The site on this bacterial PIN domain-containing protein poses a problem of mixed chemistry: its largely helical surface sets hydrophobic side chains among small polar residues and charges. A binder must cover the nonpolar groups while leaving the polar ones either paired or open to water. The candidate here is a 66-residue minibinder with three helices. All structures are computed rather than measured, so every effect on binding is a prediction.

Target sequence: MTYVVVFDTNILISAWLSKNSPTFSCLSLAKTGSVSSVTCQEILDELSEKLQQKFQISERGLREYIAEIRQFSSLVPITRQLRAVPNDPDDDMIIECAIVGKATHIITGDKHLLSLVEYQNIQIVKAKDFLDFLDQNNNHQL

Starting binder sequence: DRAFRVLNVRALRYIARQLDRPLPPAVERAKDEYLEAIDDYARTGNDRDRFRRAARRFLAEIRRAQ

In silico complex, binder last:
């Protein structure tokens, strides 16, 4: 079974902030090819803006983090025409990315996204729950 | 590759569940080596055997500390 994930912007920020978090662990699985990652330029732009404005990441640190994400992720185009979540175009962006990228999961902490539970068979889960799910489904080896 | 994914899921899930709790020194050293091996492998795509060994060592140290 191949898992294809979209990380919402705040998951990417959380993973950058702490190396002992469920978000960092999920990103590390993608980084090493244990799951596939899909993203879009719009997510990367939002990430860049937030890290620069709210967390004062250096220009070098930002370039390195974005380059890393682009290296292990498939980048897909979106149109921003999807309207899946009322009054939340950033959530619509994440869902559209997942649809275009044929993702199996969206990893998020956003309550609006999580309240959907799923969208078109794309599961919407927290990072910790995704790790638990993977461990349960891989529990027959080692 | 499936067995390798299982090792990584178990190791990374363990890290996420510790909630920054202090670990025994041998476990902490093995964790640091594992995380470093992840970064090296992700950057280069090379030395998959070193990365696999680091994951096995980390999981072994976790078991010894229980």
């Amino acid at each position: 079974m191949t898992y294809v994930v979209v990380f919402d912007t705040n998951i990417l920020i959380s993973a950058w902030l702490s190396k002992n978090s469920p978000t960092f662990s999920c990103l590390s699985l993608a980084k090493t090819g244990s799951v596939s990652s899909v993203t879009c330029q719009e997510i990367l732009d939002e990430l860049s803006e937030k890290l620069q404005q709210k967390f004062q990441i250096s220009e070098r640190g930002l370039r390195e983090y974005i380059a890393e994400i682009r290296q292990f992720s498939s980048l897909v185009p979106i149109t921003r025409q999807l309207r899946a979540v009322p009054n939340d175009p950033d959530d619509d962006m994440i869902i559209e990315c997942a649809i275009v990228g044929k993702a199996t999961h969206i990893i998020t902490g956003d309550k609006h996204l999580l309240s959907l539970v799923e969208y078109q068979n794309i599961q919407i889960v927290k990072a910790k729950d995704f790790l638990d799910f993977l461990d349960q489904n891989n529990n027959h080896q080692l | 590759d499936r067995a390798f994914r299982v090792l990584n899921v178990r190791a990374l899930r363990y890290i996420a569940r510790q909630l920054d709790r202090p670990l025994p020194p041998a476990v902490e050293r093995a964790k640091d080596e594992y995380l470093e091996a992840i970064d090296d492998y992700a950057r280069t795509g090379n030395d998959r055997d070193r990365f696999r060994r680091a994951a096995r060592r980390f999981l072994a140290e976790i078991r010894r500390a229980q």

Each round makes replacements in the working design, the best binder so far, and they carry forward only if the variant ranks higher. Residues belong to the binder unless assigned to the target.

The first round makes L12I and I15L in helix 1. L12 rests against target S25, S28 and L29, with a backbone hydrogen bond to that serine, while I15 grazes target K19, N20 and S25. Predicted binding is greatly reduced, and the variant cannot be placed reliably. Branching next to the backbone may spoil the fit at position 12, although either replacement could be responsible.

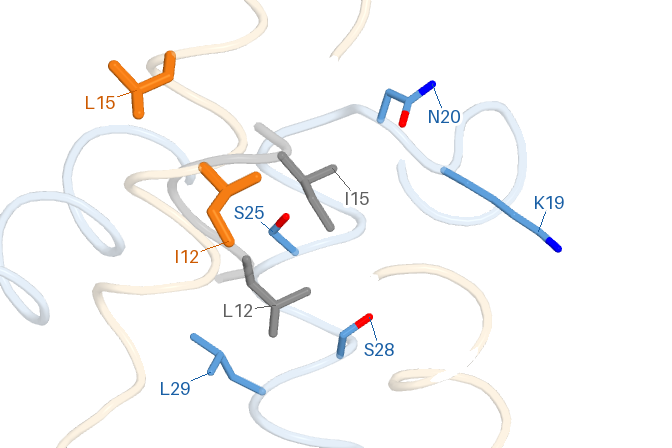
L12I and I15L overlaid on the earlier pose near target S25, S28 and L29, with old side chains gray, new ones orange and target residues blue. Here and below, any dashes link polar atoms that lie close in one sampled model; a bond that most other predictions lack is treated as absent in the text.

Next come A16F, where helix 1 meets target P22, and A42G, where helix 2 touches target K31 and makes a backbone hydrogen bond to target Q71. The pair is computed to be highly unfavorable. F16 reaches target S21, P22, K128 and L131, but G42 hardly meets its former partners. The ring may crowd a space suited to alanine, and glycine may loosen the helix.

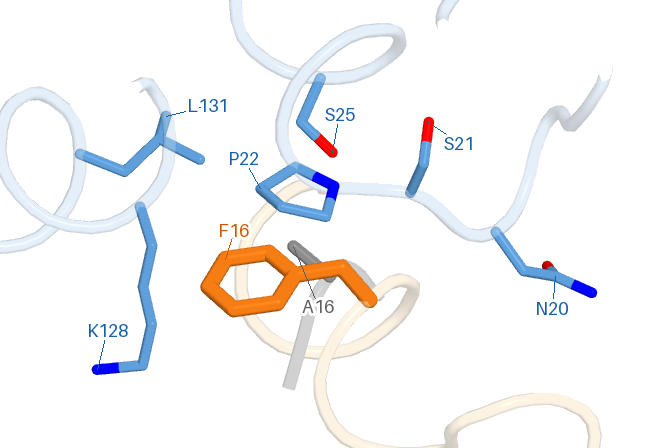
A16F beside target S21, P22, K128 and L131.

In helix 2, K31Q replaces a lysine hydrogen-bonded to target N20, and I38T an isoleucine lying against target T32. The variant ranks far lower. With no dependable bound arrangement, the cause is uncertain, though threonine would offer less nonpolar surface for packing.

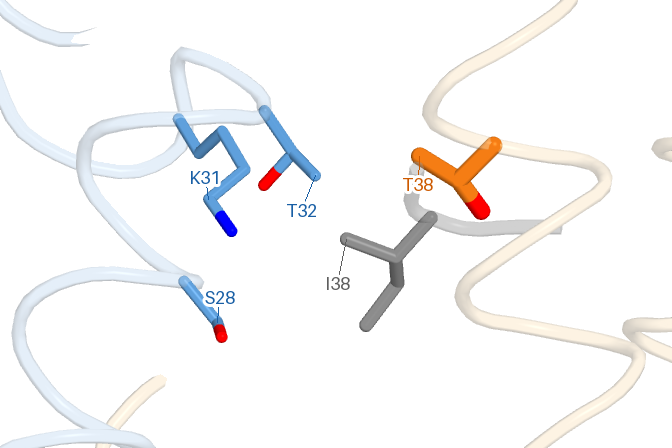
I38T overlaid on the earlier pose near target S28, K31 and T32.

Round four pairs L7A with I15Y in helix 1, where L7 has no lasting target contact and I15 only brushes the region around target N20. The replacements are predicted to be severely damaging, and no clear binding mode emerges. The sparse original contacts do not explain this.

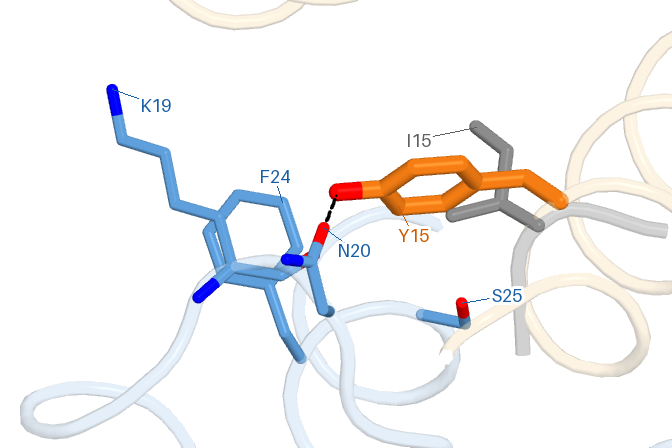
I15Y with target K19, N20, F24 and S25.

R2S and R43Y remove two arginines, one skimming target Q141 from helix 1, the other joining helix 2 to target Q71 by a backbone hydrogen bond. Predicted binding is sharply reduced. The variant finds no convincing placement, so neither replacement can be singled out.

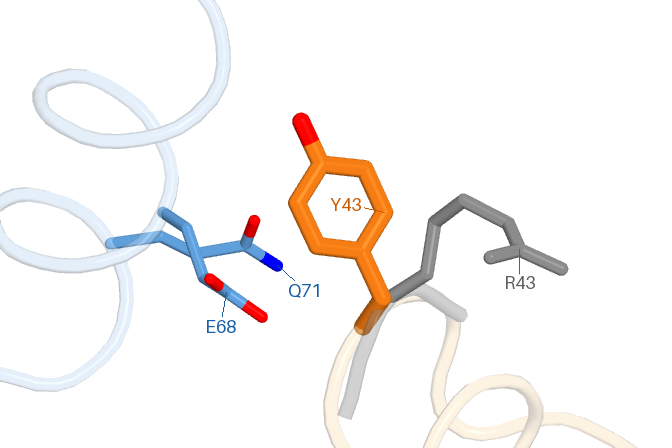
R43Y overlaid on the earlier pose near target E68 and Q71.

The sixth round combines K31T and R43I, at the helix 2 residues bonded to target N20 and Q71, respectively. This variant ranks much lower, and its position on the target is unresolved. Both new side chains are beta-branched, which may destabilize the helix.

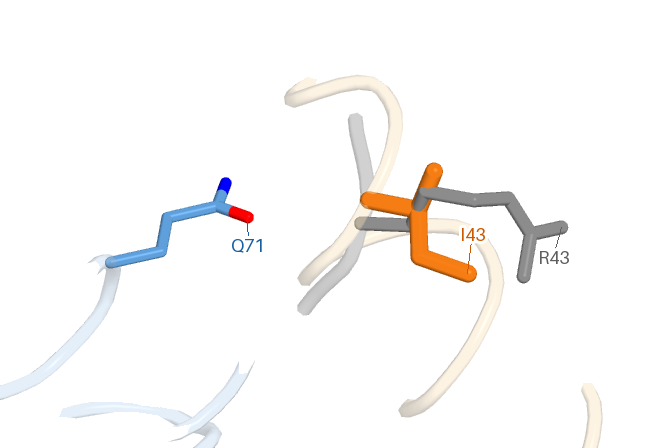
R43I overlaid on the earlier pose beside target Q71.

D1N alters the amino terminus and L19G the loop after helix 1, where neither original residue holds a steady contact. Predicted binding is greatly improved, and both enter the working design. N1 stays free of the target, while G19 forms a backbone hydrogen bond to target N20. Elsewhere, N8 gains packing against target T32, and I38 against target K31. Glycine permits backbone angles that other residues resist and may let the loop settle, though its effect is not isolated.

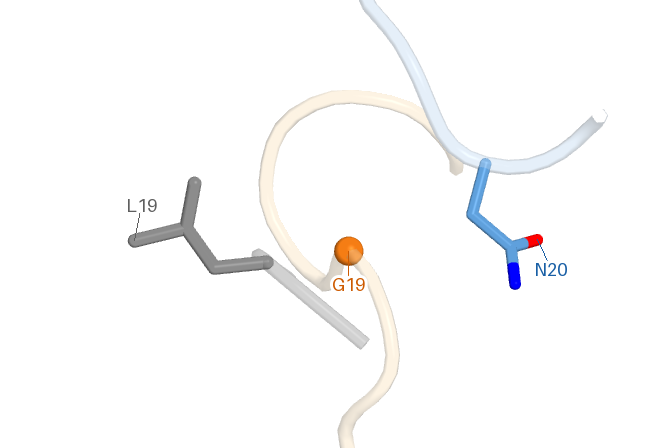
L19G beside target N20.

Round eight makes R2K and V6I in helix 1. In the working design, R2 now touches and hydrogen-bonds to target Q141, and V6 lies against target N138. Predicted binding is essentially unchanged, so neither is kept. K2 loses the hydrogen bond, but both positions retain their packing and F4 meets target T32, suggesting that similar side chains serve about equally here.

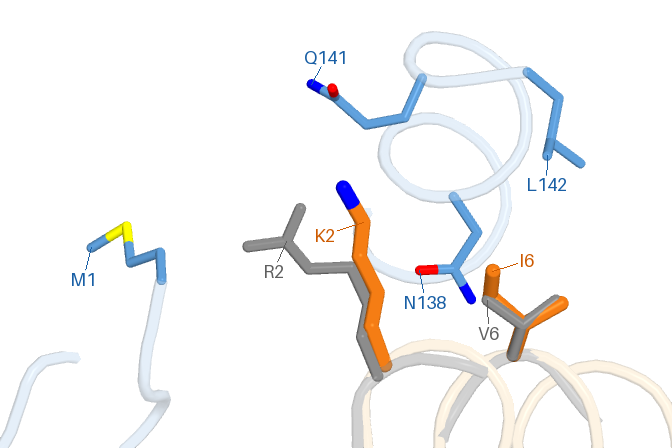
R2K and V6I near target N138 and Q141.

N8Q in helix 1 and F51L in helix 3 change residues that both touch target T32, with N8 also hydrogen-bonded to target S34. The pair is computed to be favorable and joins the working design. Both new residues still meet target T32, although the bond to the serine disappears. They may fit more comfortably around the threonine, but the contacts alone do not account for the gain.

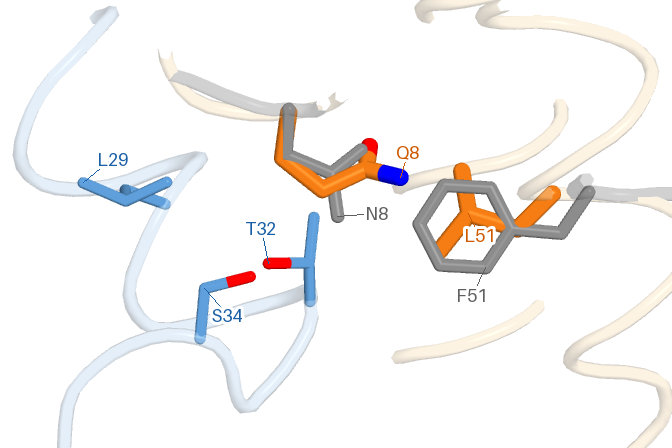
N8Q and F51L around target L29, T32 and S34.

The tenth round introduces A3P and Q18A near opposite ends of helix 1, neither in sustained contact with the target. They are predicted to be tolerated, without a gain that would carry them forward. The new residues also stay off the interface. Proline usually disrupts helices, but is probably accommodated in this first turn.

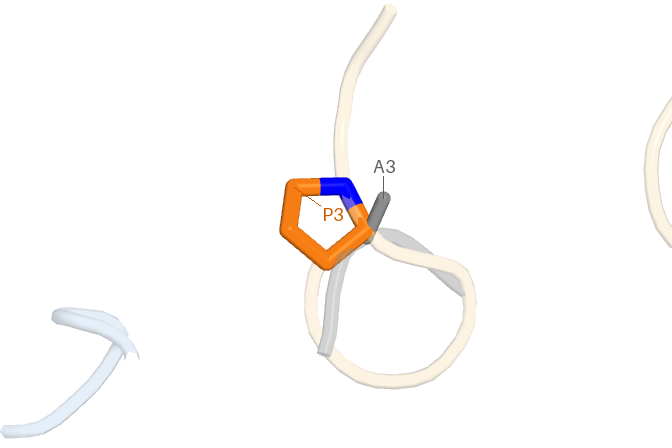
A3P, with no target residue close enough to draw.

I38Q and R43Y act on helix 2, where I38 packs against target K31 and T32, and R43 has its backbone bond to target Q71. The variant ranks lower. Q38 hydrogen-bonds to target S28, and helix 1 gains hydrogen bonds too, but Y43 scarcely reaches target Q71. L35 also leaves target F24, and D39 loses its salt bridge to target K31. The new polar contacts seem a poor exchange for the original seating of helix 2.

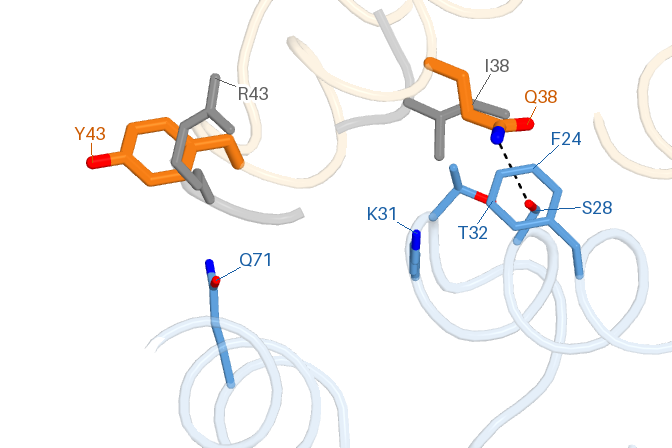
I38Q and R43Y with target F24, S28, K31, T32 and Q71.

D20A replaces the loop aspartate hydrogen-bonded to target N20, while A42S adds a hydroxyl to the residue meeting target K31 and Q71. Predicted binding stays about level, and the working design stands. S42 keeps its packing on target K31, but positions 19 and 20 lose their bonds to target N20, as do 42 and 43 to target Q71. These hydrogen bonds therefore appear dispensable.

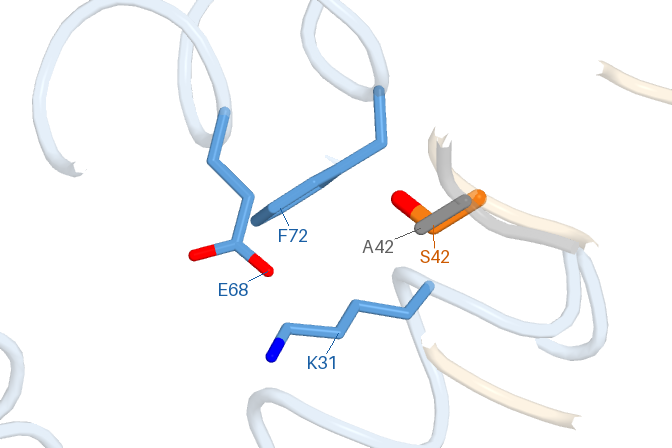
A42S near target K31, E68 and F72.

Round thirteen makes G19A in the loop and K31L in helix 2, both at residues hydrogen-bonded to target N20. The combination is predicted to be very damaging. Neither new residue maintains a target contact. Because the previous round sheds the G19 bond without evident cost, a constrained loop or the missing lysine is a likelier cause than that bond alone.

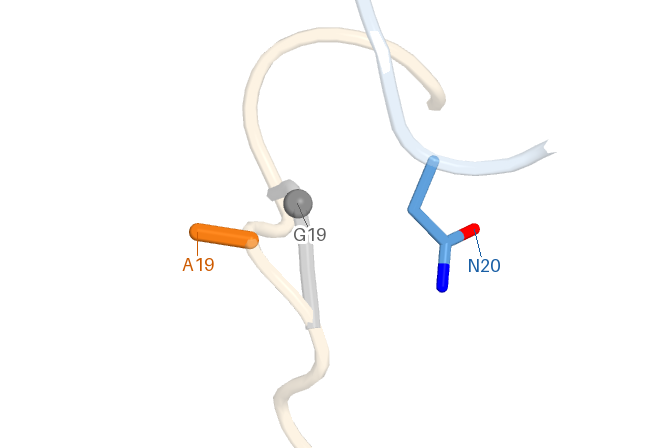
G19A beside target N20.

L12F enlarges the leucine lying on target S25, S28 and L29, and D39L removes a helix 2 carboxylate that pairs with target K31 but sits near the like charge of target E68. The variant ranks far lower. F12 keeps the packing partners without the backbone hydrogen bond, and L39 cannot form the salt bridge. A poorer fit or the lost charge pair may outweigh both the relieved repulsion and new bonds from Q8 to target T32 and S34.

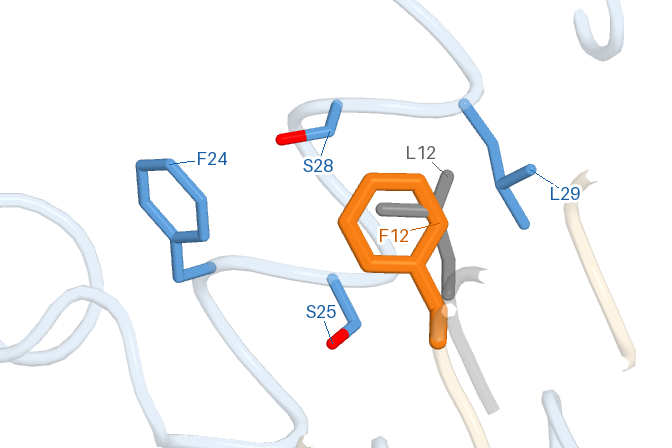
L12F among target F24, S25, S28 and L29.

R2S and A16F are then combined in helix 1, where R2 currently has no stable partner and A16 touches target P22. Predicted binding is reduced. S2 only grazes target Q141, while F16 again spreads across target S21, P22, K128 and L131, and R13 loses its packing on target D132. Both variants containing F16 fall behind, which suggests that the ring is too bulky.

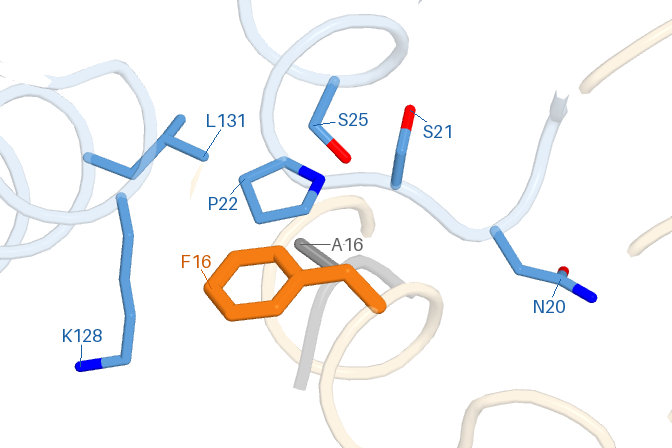
A16F with target S21, P22, K128 and L131.

Round sixteen applies V6N opposite target N138 and Y41L where helix 2 leans on target T32. The pair is predicted to be tolerated, with no advantage, and is not adopted. Both contacts persist, and N6 adds a hydrogen bond to target N138. Leucine apparently supplies enough of the packing that tyrosine provides.

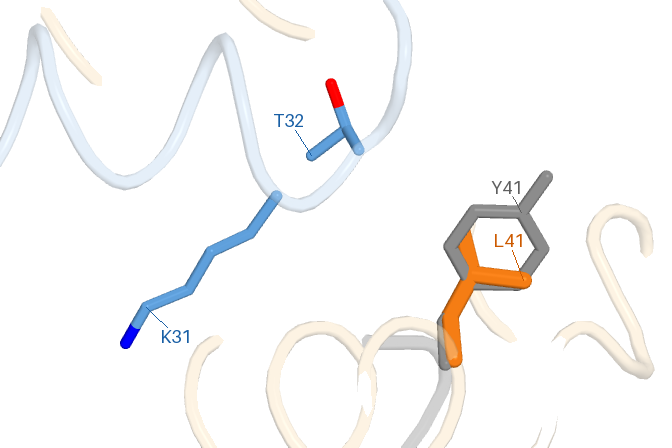
Y41L beside target K31 and T32.

Q8Y and L12H place rings in helix 1, where Q8 touches target T32 and L12 covers target S25, S28 and L29. The result is computed to be unfavorable. All these contacts survive, as does the backbone bond to target S25, so they leave the decline unexplained. Histidine may match the surface less well than nonpolar leucine, although tyrosine could also contribute.

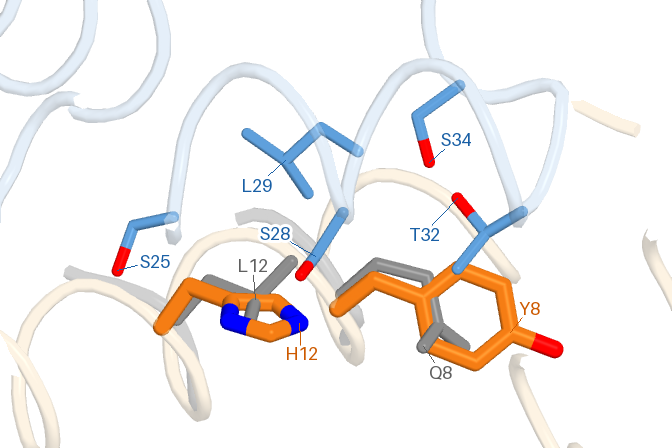
L12H and Q8Y with target S25, S28, L29, T32 and S34.

Q8N restores asparagine beside target T32, and D20S shortens the loop residue bonded to target N20. Predicted binding is about the same, and neither is retained. N8 regains its hydrogen bond to target S34, while positions 19, 20 and 31 all lose theirs to target N20. This again suggests that those bonds to the target's loop matter little, and hints that F51L contributes more than N8Q to their shared gain.

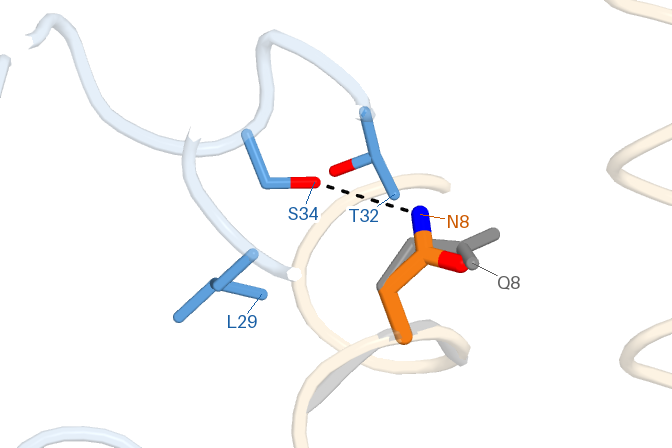
Q8N near target L29, T32 and S34.

The best design overall carries D1N, N8Q, L19G and F51L. It ranks far higher than the start, and its interface is modelled with confidence.

Final binder sequence: NRAFRVLQVRALRYIARQGDRPLPPAVERAKDEYLEAIDDYARTGNDRDRLRRAARRFLAEIRRAQ

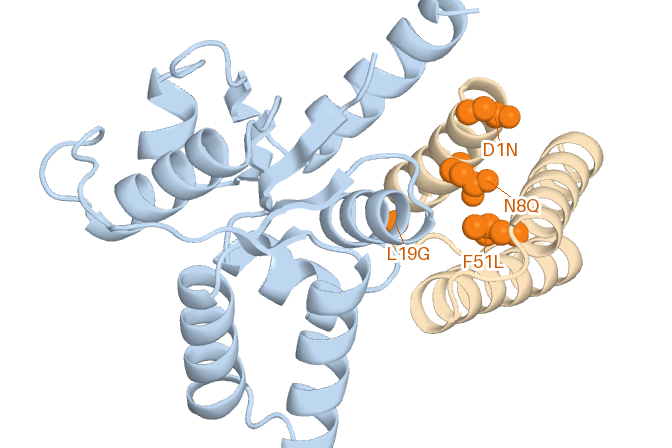
The final complex, with the target pale blue, the binder pale orange and side chains that differ from the start as orange spheres.

The predictions favor a binder that lays compact nonpolar side chains along this target and flanks them with complementary charges. On helix 1, that means leucine at 12 over target S25, S28 and L29, and a small residue at 16 against target P22. V9 packs on target L29 and L134, and R13 pairs with target D132 and D135, although neither is varied. On helix 2, the favored arrangement has L35 on target F24, nonpolar I38 on target K31 and T32, and an acid at 39 opposite target K31. Glycine appears to suit loop position 19, and leucine position 51.

Positions 6 and 41 accept some variety, as does 20, and extra hydrogen bonds are no assurance of better predicted binding. The changes to avoid are rings or beta-branching at 12, bulk at 16, a side chain at 19 and polar residues at 38. Binder K31 and R43 are also best retained, since every variant replacing them ranks lower, even though their hydrogen bonds seem expendable. Because all replacements come in pairs, each of these preferences remains an inference.